# Mutating a minibinder against the copper chaperone PCu(A)C

The target is the copper chaperone PCu(A)C from Neomicrococcus.

Target sequence: MALALSGCSAGSGGTNTQPASNASTSSSSSTSSTAAARLSVKDPWIKAVSSGMTAGFGIISNTTDQPLQVVAASSEVAAEIQLHETTAGSGGTMTMREVDGGFTIPAQGDLVLAPGANHLMFMGVKSALNAGDDITITLTFADGSTFTYTAPVKDFAGANENYEH

Starting binder sequence: SIQVLFIADKKNNQYLLMVPYVDDDGKDYQITLNYEGDGRGSFDIDGKTIEFVSDDKISKDMTEEEIVKILKKAEKEALKYYKENR

Co-folded model of the target and the binder:
């Protein structure tokens, strides 16, 4: 077996501006002010990566008396975001796979996105996501509403690292 | 938690292994290893990237167990290189 290793680059962070300029075709202005006003996110973050696939995490709290069903997620930094769960895999490895029907955020409860649990899987990341970058994530719910939040990119998380704010 | 996590995008023949790592000083890391079916990949740790090319190709008829074995081998070799060159 031959493994050719190239030198690493310090994440030079030269992508301070992300062009998301051509996606503003929504004329309905169905802004999710009601959903945004009723959800909050605690300790969101995305694992730093040079390209390819990575995962996003956080705790999304629903203080309303109605459950919400997340059916999609999107961000300009990825070609696609999939909603994944963790299952037992081969040889002590956990396998993450897409969940049919998405995630439920219970009424008066939390959706926990954490390593080894549910998460957002970022697919087709073409530009490096460097620690300290801020990434906008939009969740879409079954009722058509949306919730948008910002997550910092981090090199590590330890799922338990200071989730209190 | 100390868990190795595996994700397959079989449609695009692309794979991810996420590996927790604790160095000799007790510092925690989350390694990502992105691996393409033609053997190209990247190993990301602590803001550093090691790009590699492996002879181990992944065909669409391989089992999850076979694929995970290939990824773990590549992660181990890249981690060794990282430790020797940090």
């Amino acid at each position: 077996m031959a493994l050719a290793l190239s030198g690493c680059s310090a994440g030079s962070g030269g992508t301070n501006t992300q062009p998301a300029s051509n996606a503003s075709t929504s004329s309905s202005s169905s802004t999710s002010s009601t959903a945004a006003a009723r959800l909050s996110v605690k300790d969101p973050w995305i694992k730093a990566v040079s390209s390819g696939m990575t995962a996003g995490f956080g705790i999304i709290s629903n203080t309303t008396d109605q459950p919400l069903q997340v059916v999609a997620a999107s961000s300009e930094v990825a070609a696609e975001i999939q909603l994944h769960e963790t299952t037992a895999g081969s040889g002590g490895t956990m396998t993450m796979r897409e969940v049919d029907g998405g995630f439920t955020i219970p009424a008066q409860g939390d959706l926990v996105l954490a390593p080894g649990a549910n998460h957002l899987m970022f697919m087709g990341v073409k530009s490096a996501l460097n620690a300290g970058d801020d990434i906008t994530i939009t969740l879409t719910f079954a009722d058509g509403s949306t919730f948008t939040y910002t997550a910092p990119v981090k090199d590590f998380a330890g799922a338990n690292e200071n989730y209190e704010h | 938690s100390i868990q190795v996590l595996f994700i397959a995008d079989k449609k695009n023949n692309q794979y991810l292994l996420m590996v927790p790592y604790v160095d000799d000083d007790g510092k925690d890391y989350q390694i990502t290893l992105n691996y393409e079916g033609d053997g190209r990949g990247s190993f990301d740790i602590d803001g550093k990237t090691i790009e590699f090319v492996s002879d181990d190709k992944i065909s669409k008829d391989m089992t999850e167990e076979e694929i995970v074995k290939i990824l773990k081998k590549a992660e181990k070799e890249a981690l060794k290189y990282y430790k020797e060159n940090r």

All the structures here are predicted by computer, and each outcome is calculated from the modelled interface rather than measured.

1. What happens if we mutate phenylalanine 6 to leucine, in the binder's first strand? Predicted binding is greatly reduced, and the starting design remains the running best. Phe6 makes backbone hydrogen bonds with the target's Met94 and Met96, whereas the leucine variant cannot be placed reliably on the target. Leucine has the same backbone groups, so those bonds do not explain the loss; perhaps the ring helps hold the strand in position.

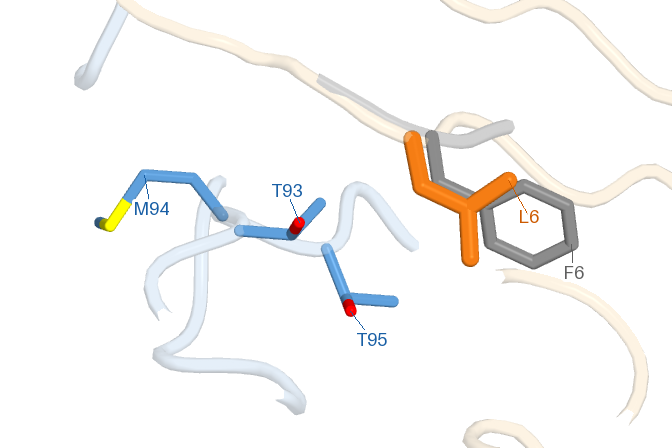
Phenylalanine 6 (gray) to leucine (orange), with the target's Thr93, Met94 and Thr95 in blue. Each close-up shows one of several predicted models, with close polar atoms joined by dashes; the text counts only contacts that most of the models share.

2. How about its neighbor, leucine 5 to serine? This design is predicted to bind more tightly and becomes the running best. Leu5 lies against the target's Met94, Met96 and Pro115, while Ser5 keeps only Met96, and the binder's Ile7 gains a contact with target His84. A smaller side chain may let the strand settle more comfortably.

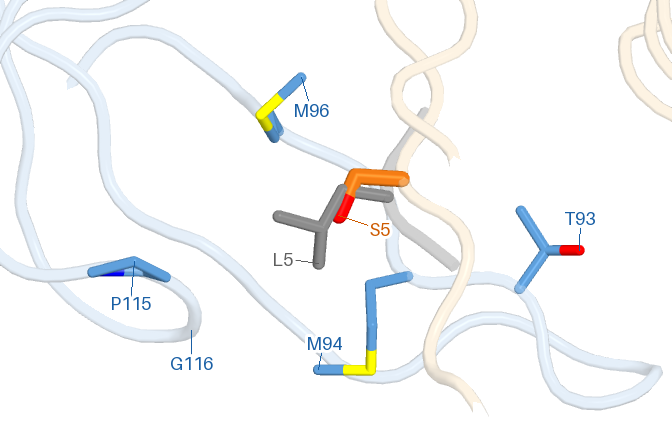
Leucine 5 to serine, with target residues including Met94, Met96 and Pro115.

3. In the second strand, what does leucine 16 to asparagine do? It is predicted to be strongly deleterious and is discarded. Leu16 rests against the target's Met53 and Met121. Asn16 still touches Met53 and hydrogen-bonds to its backbone, but loses Met121. Elsewhere, binder Met18 gains target Thr54, and binder Thr32 loses target Lys47. The new bond probably cannot repay the cost of putting a polar amide among methionines.

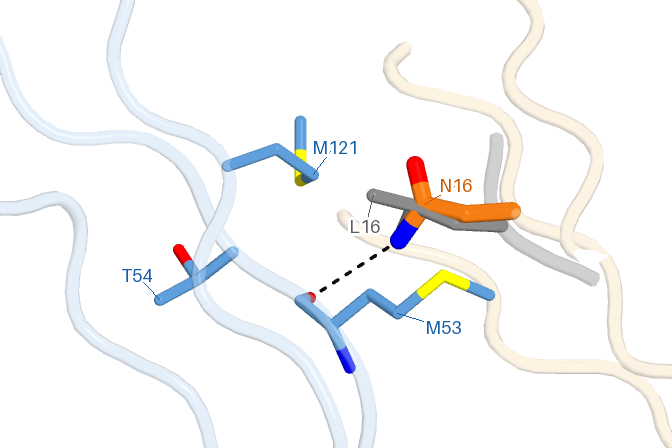
Leucine 16 to asparagine, beside the target's Met53, Thr54 and Met121.

4. Does serine 1 to asparagine, at the binder's N-terminus, make a difference? Predicted binding is essentially unchanged, so serine stays. Ser1 touches the target's last residue, His165, and Asn1 finds no lasting partner. A contact between chain ends, which are often mobile, seems to count for little.

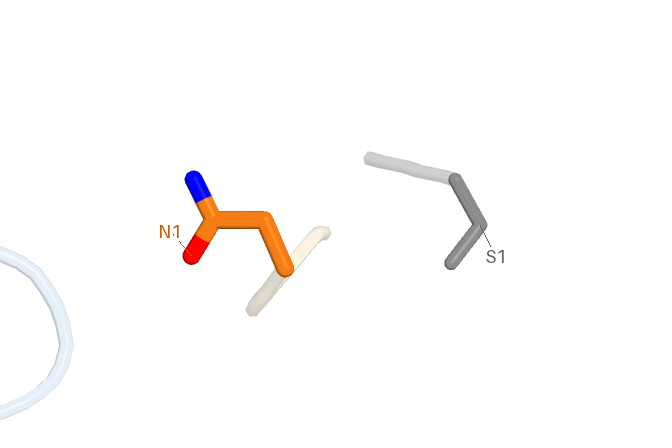
Serine 1 to asparagine, with the old binder overlaid on the new pose and no target residue near enough to draw.

5. What would you expect from tyrosine 29 to leucine, in the third strand? The mutation is predicted to be neutral and is not kept. Tyr29 only grazes the target's Phe156; Leu29 sits against that ring, as the binder's Lys27 now does too. The added contact brings no evident benefit.

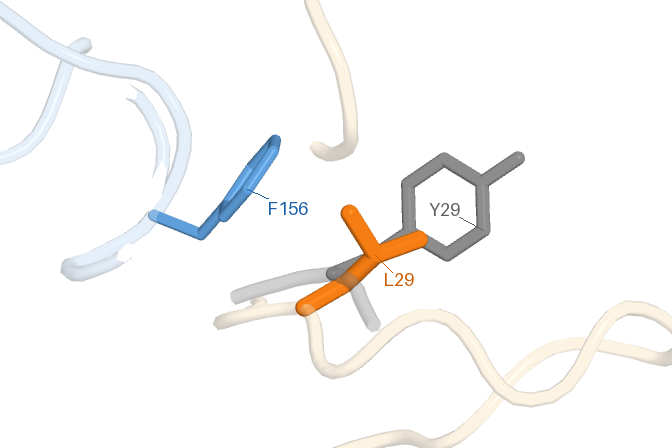
Tyrosine 29 to leucine, next to the target's Phe156.

6. And aspartate 46 to proline, in a binder loop? Predicted binding is greatly improved, giving a new running best. Asp46 holds a negative charge near the target's negative Asp155, whereas uncharged Pro46 nestles against it. Relief of repulsion is a likely reason, though proline may also stiffen the loop. Around it, binder Ser42 gains a hydrogen bond to target Ser50 and binder Gln30 reaches target Pro115, while binder Gly47 loses its bond to Asp155 and binder Thr49 leaves Ser50.

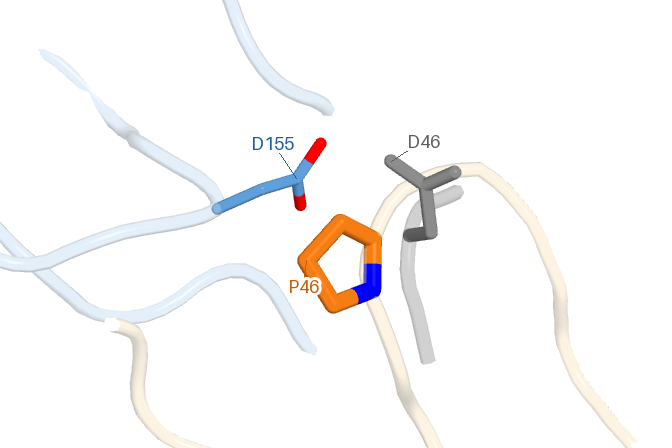
Aspartate 46 to proline, with the target's Asp155.

7. Back in the first strand, how does isoleucine 7 to phenylalanine fare? It is predicted to stabilize the complex, and joins Ser5 and Pro46 in the running best. Ile7 sits among the target's Met53, His84, Met96 and Met121; Phe7 keeps them all and extends to Met123. Flexible, sulfur-bearing methionines pair well with aromatic rings, so the larger residue plausibly fills this patch better. Binder Thr49 also regains target Ser50, while binder Gln30 leaves target Pro115.

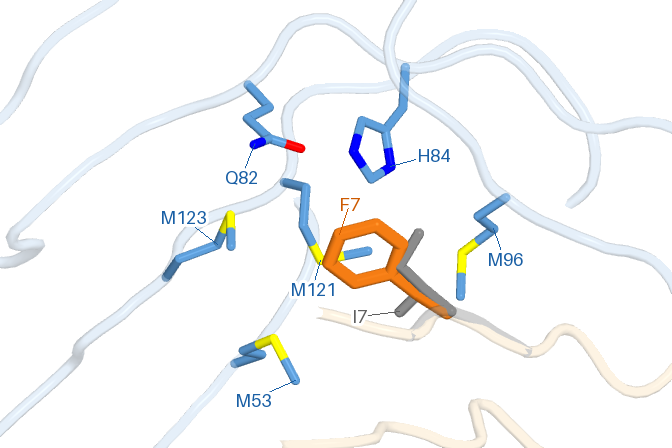
Isoleucine 7 to phenylalanine, with the old binder overlaid on the new pose, among the target's Met53, His84, Met96, Met121 and Met123.

8. What if we reverse a charge on the helix, with lysine 72 to glutamate? Predicted binding stays about the same, and lysine is retained. Both side chains hydrogen-bond to the target's Thr93. A threonine hydroxyl can donate or accept a hydrogen bond, which may be why either charge serves.

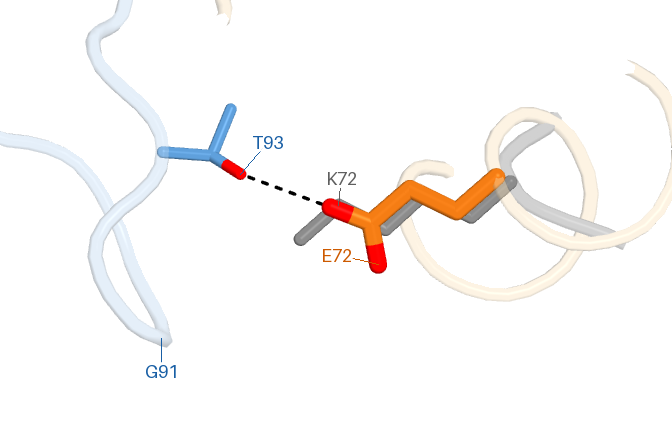
Lysine 72 to glutamate, near the target's Gly91 and Thr93.

9. What comes of glutamate 51 to aspartate, in the fifth strand? This step is predicted to be neutral, and the running best stands. The side chain shortens while keeping its charge, and neither version touches the target consistently.

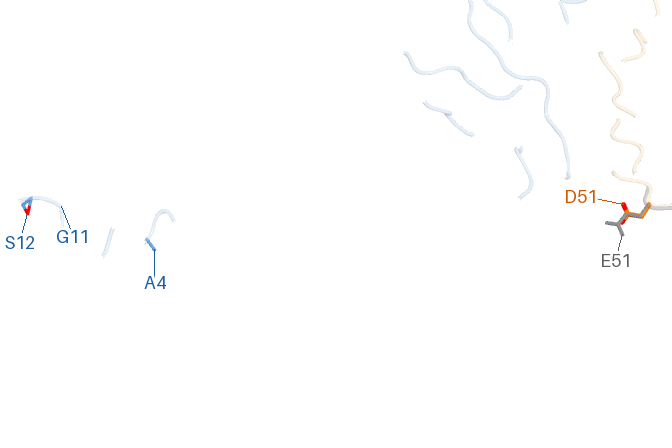
Glutamate 51 to aspartate, with the target's Ala4, Gly11 and Ser12.

10. How does the fourth strand take aspartate 44 to tryptophan? The variant is predicted to bind more weakly and is set aside. Asp44 fits against the target's Val49 and Ser50, hydrogen-bonding to both the backbone and side chain of Ser50. Trp44 instead meets target Ala48 and Asp155, and the binder shifts: its Gln30 loses a backbone bond to Asp155, and its Thr32 parts from target Lys47. The bulky ring appears a poor substitute for a compact polar fit.

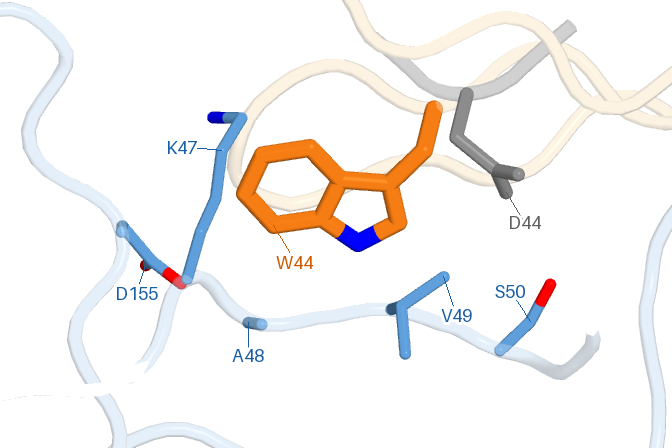
Aspartate 44 to tryptophan, with the target's Lys47 through Ser50 and Asp155.

11. What about asparagine 34 to alanine, in the third strand? This is predicted to destabilize the complex severely, so asparagine stays. Asn34 hydrogen-bonds to the target backbone at Ser51 and Met53 and lies against Gly52 between them. Alanine's methyl group keeps none of this. The binder moves, and although its Gln30 reaches target Pro115, its Thr32 and Asp44 lose their packing against target Lys47, Val49 and Ser50. The amide probably anchors this whole region.

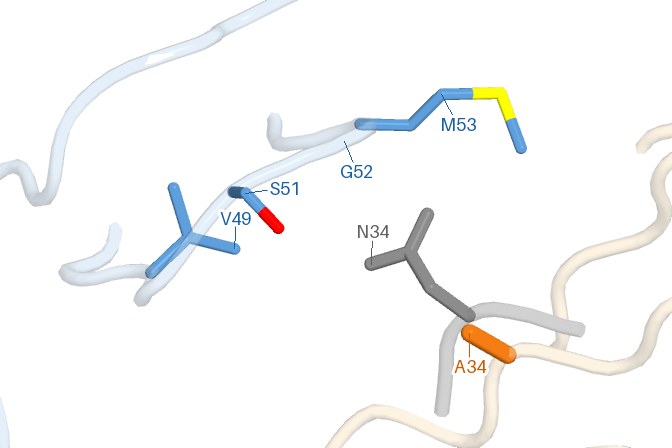
Asparagine 34 to alanine, beside the target's Val49, Ser51, Gly52 and Met53.

12. Where does tyrosine 15 to tryptophan, in the second strand, leave us? Predicted binding is about unchanged, and we keep tyrosine. Either ring merely brushes the target's Met53. The binder's Tyr29 and Gln30 pick up target Asp155 and Pro115, respectively, to no clear effect.

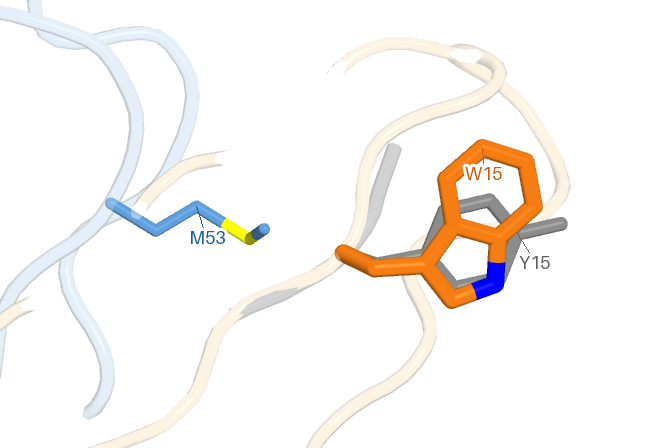
Tyrosine 15 to tryptophan, near the target's Met53.

13. On the helix, what follows from alanine 74 to lysine? The mutation is predicted to be neutral and is not carried forward. Neither residue has a steady partner on the target. Elsewhere, the binder's Tyr29 gains target Asp155 and its Gln30 gains target Trp45 and Pro115, while its Thr49 loses target Ser50. Such contacts seem to come and go at little cost.

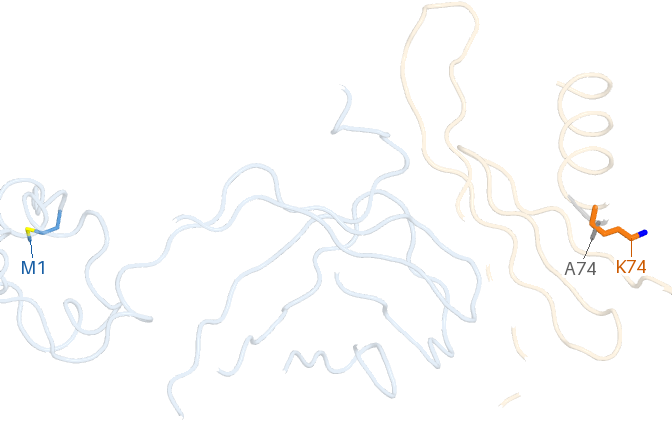
Alanine 74 to lysine, with the target's Met1.

14. What do you make of serine 5 to alanine, in the first strand? The design is predicted to bind about as tightly as the running best, which keeps serine. Both residues touch the target's Met96. Since the hydroxyl is dispensable, the earlier gain over leucine more likely comes from small size than from polarity.

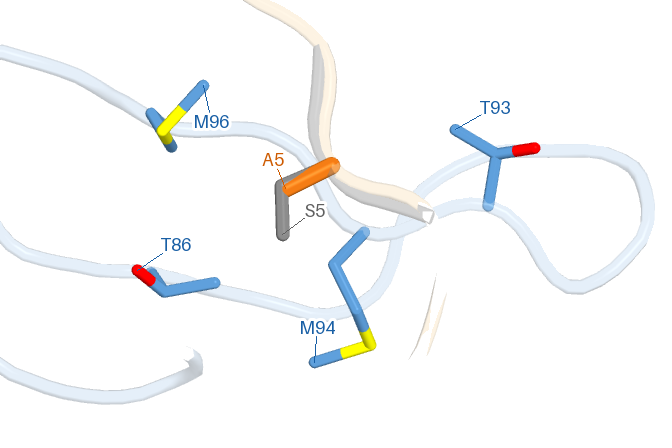
Serine 5 to alanine, with the target's Thr86, Thr93, Met94 and Met96.

15. How does the helix respond to glutamate 64 to histidine? Predicted binding holds roughly level, and glutamate remains. Glu64 hydrogen-bonds to the target's Thr95, while His64 makes no persistent contact. That bond apparently contributes little, perhaps because water can replace it.

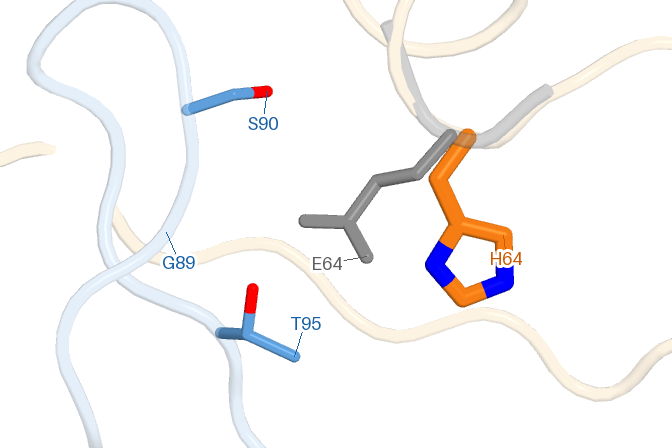
Glutamate 64 to histidine, near the target's Gly89, Ser90 and Thr95.

16. What is the effect of threonine 32 to leucine, in the third strand? It is predicted to be neutral, so threonine stays. Thr32 touches the target's Lys47, and Leu32 adds Val49 and Thr54. Meanwhile, binder Met18 trades Lys47 for target Phe57 and Pro115, and binder Gln30 gains target Trp45. The contacts alone do not explain why this broader packing fails to help.

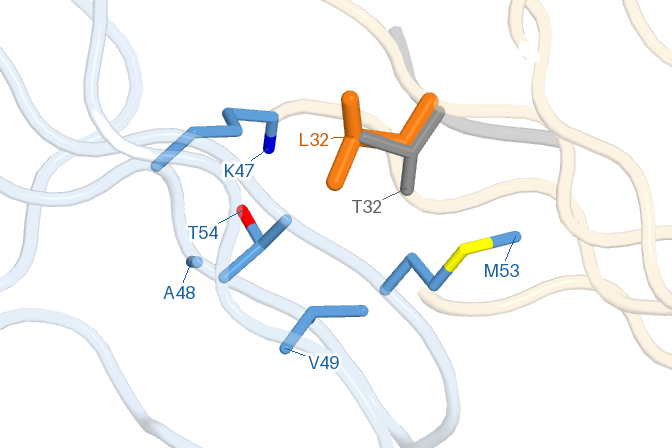
Threonine 32 to leucine, with target residues including Lys47, Val49 and Thr54.

17. And leucine 16 to methionine, in the second strand? Predicted binding is much the same, and leucine is retained. Met16 preserves the contacts with target Met53 and Met121, while the binder's Met18 and Tyr29 gain target Phe57 and Asp155, respectively. Set beside the asparagine result, this suggests that the position needs hydrophobic character more than one exact shape.

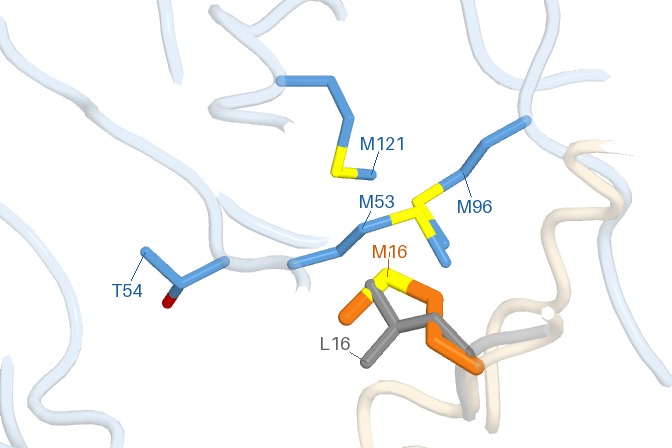
Leucine 16 to methionine, among the target's Met53, Thr54, Met96 and Met121.

The best design overall carries leucine 5 to serine, isoleucine 7 to phenylalanine and aspartate 46 to proline, and is predicted to bind far more tightly than the starting binder.

Final binder sequence: SIQVSFFADKKNNQYLLMVPYVDDDGKDYQITLNYEGDGRGSFDIPGKTIEFVSDDKISKDMTEEEIVKILKKAEKEALKYYKENR

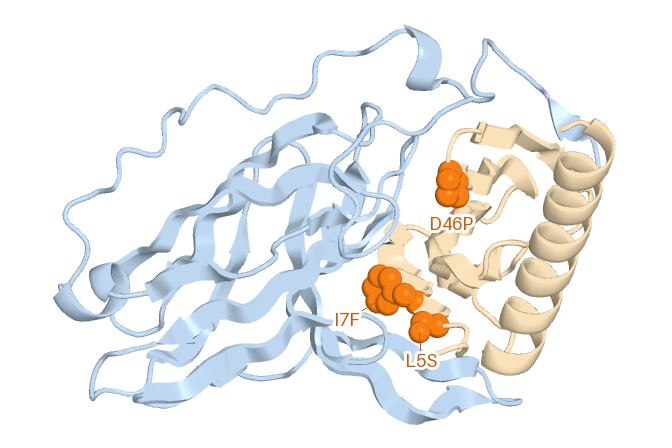
The whole final complex, with the target pale blue, the binder pale orange and the mutated side chains as orange spheres.

So what does this target want from a binder? The predictions favor a strand that pairs with the target backbone at Met94 and Met96, with a small residue at binder position 5 and phenylalanine kept at 6. They favor covering the target's methionine-rich patch, around Met53 and Met121, with an aromatic ring at binder position 7 and leucine or methionine at 16. Along the target's Ser50 to Met53, they favor the compact hydrogen-bonding side chains of binder Asn34 and Asp44, and beside target Asp155, an uncharged proline at binder position 46.

On the binder, the predictions argue against leucine at 5 or 6, a polar amide at 16, loss of the amide at 34, a bulky ring at 44 and a negative charge at 46. The helix mutations tried, and the extra packing at 29 and 32, leave predicted binding about where it is.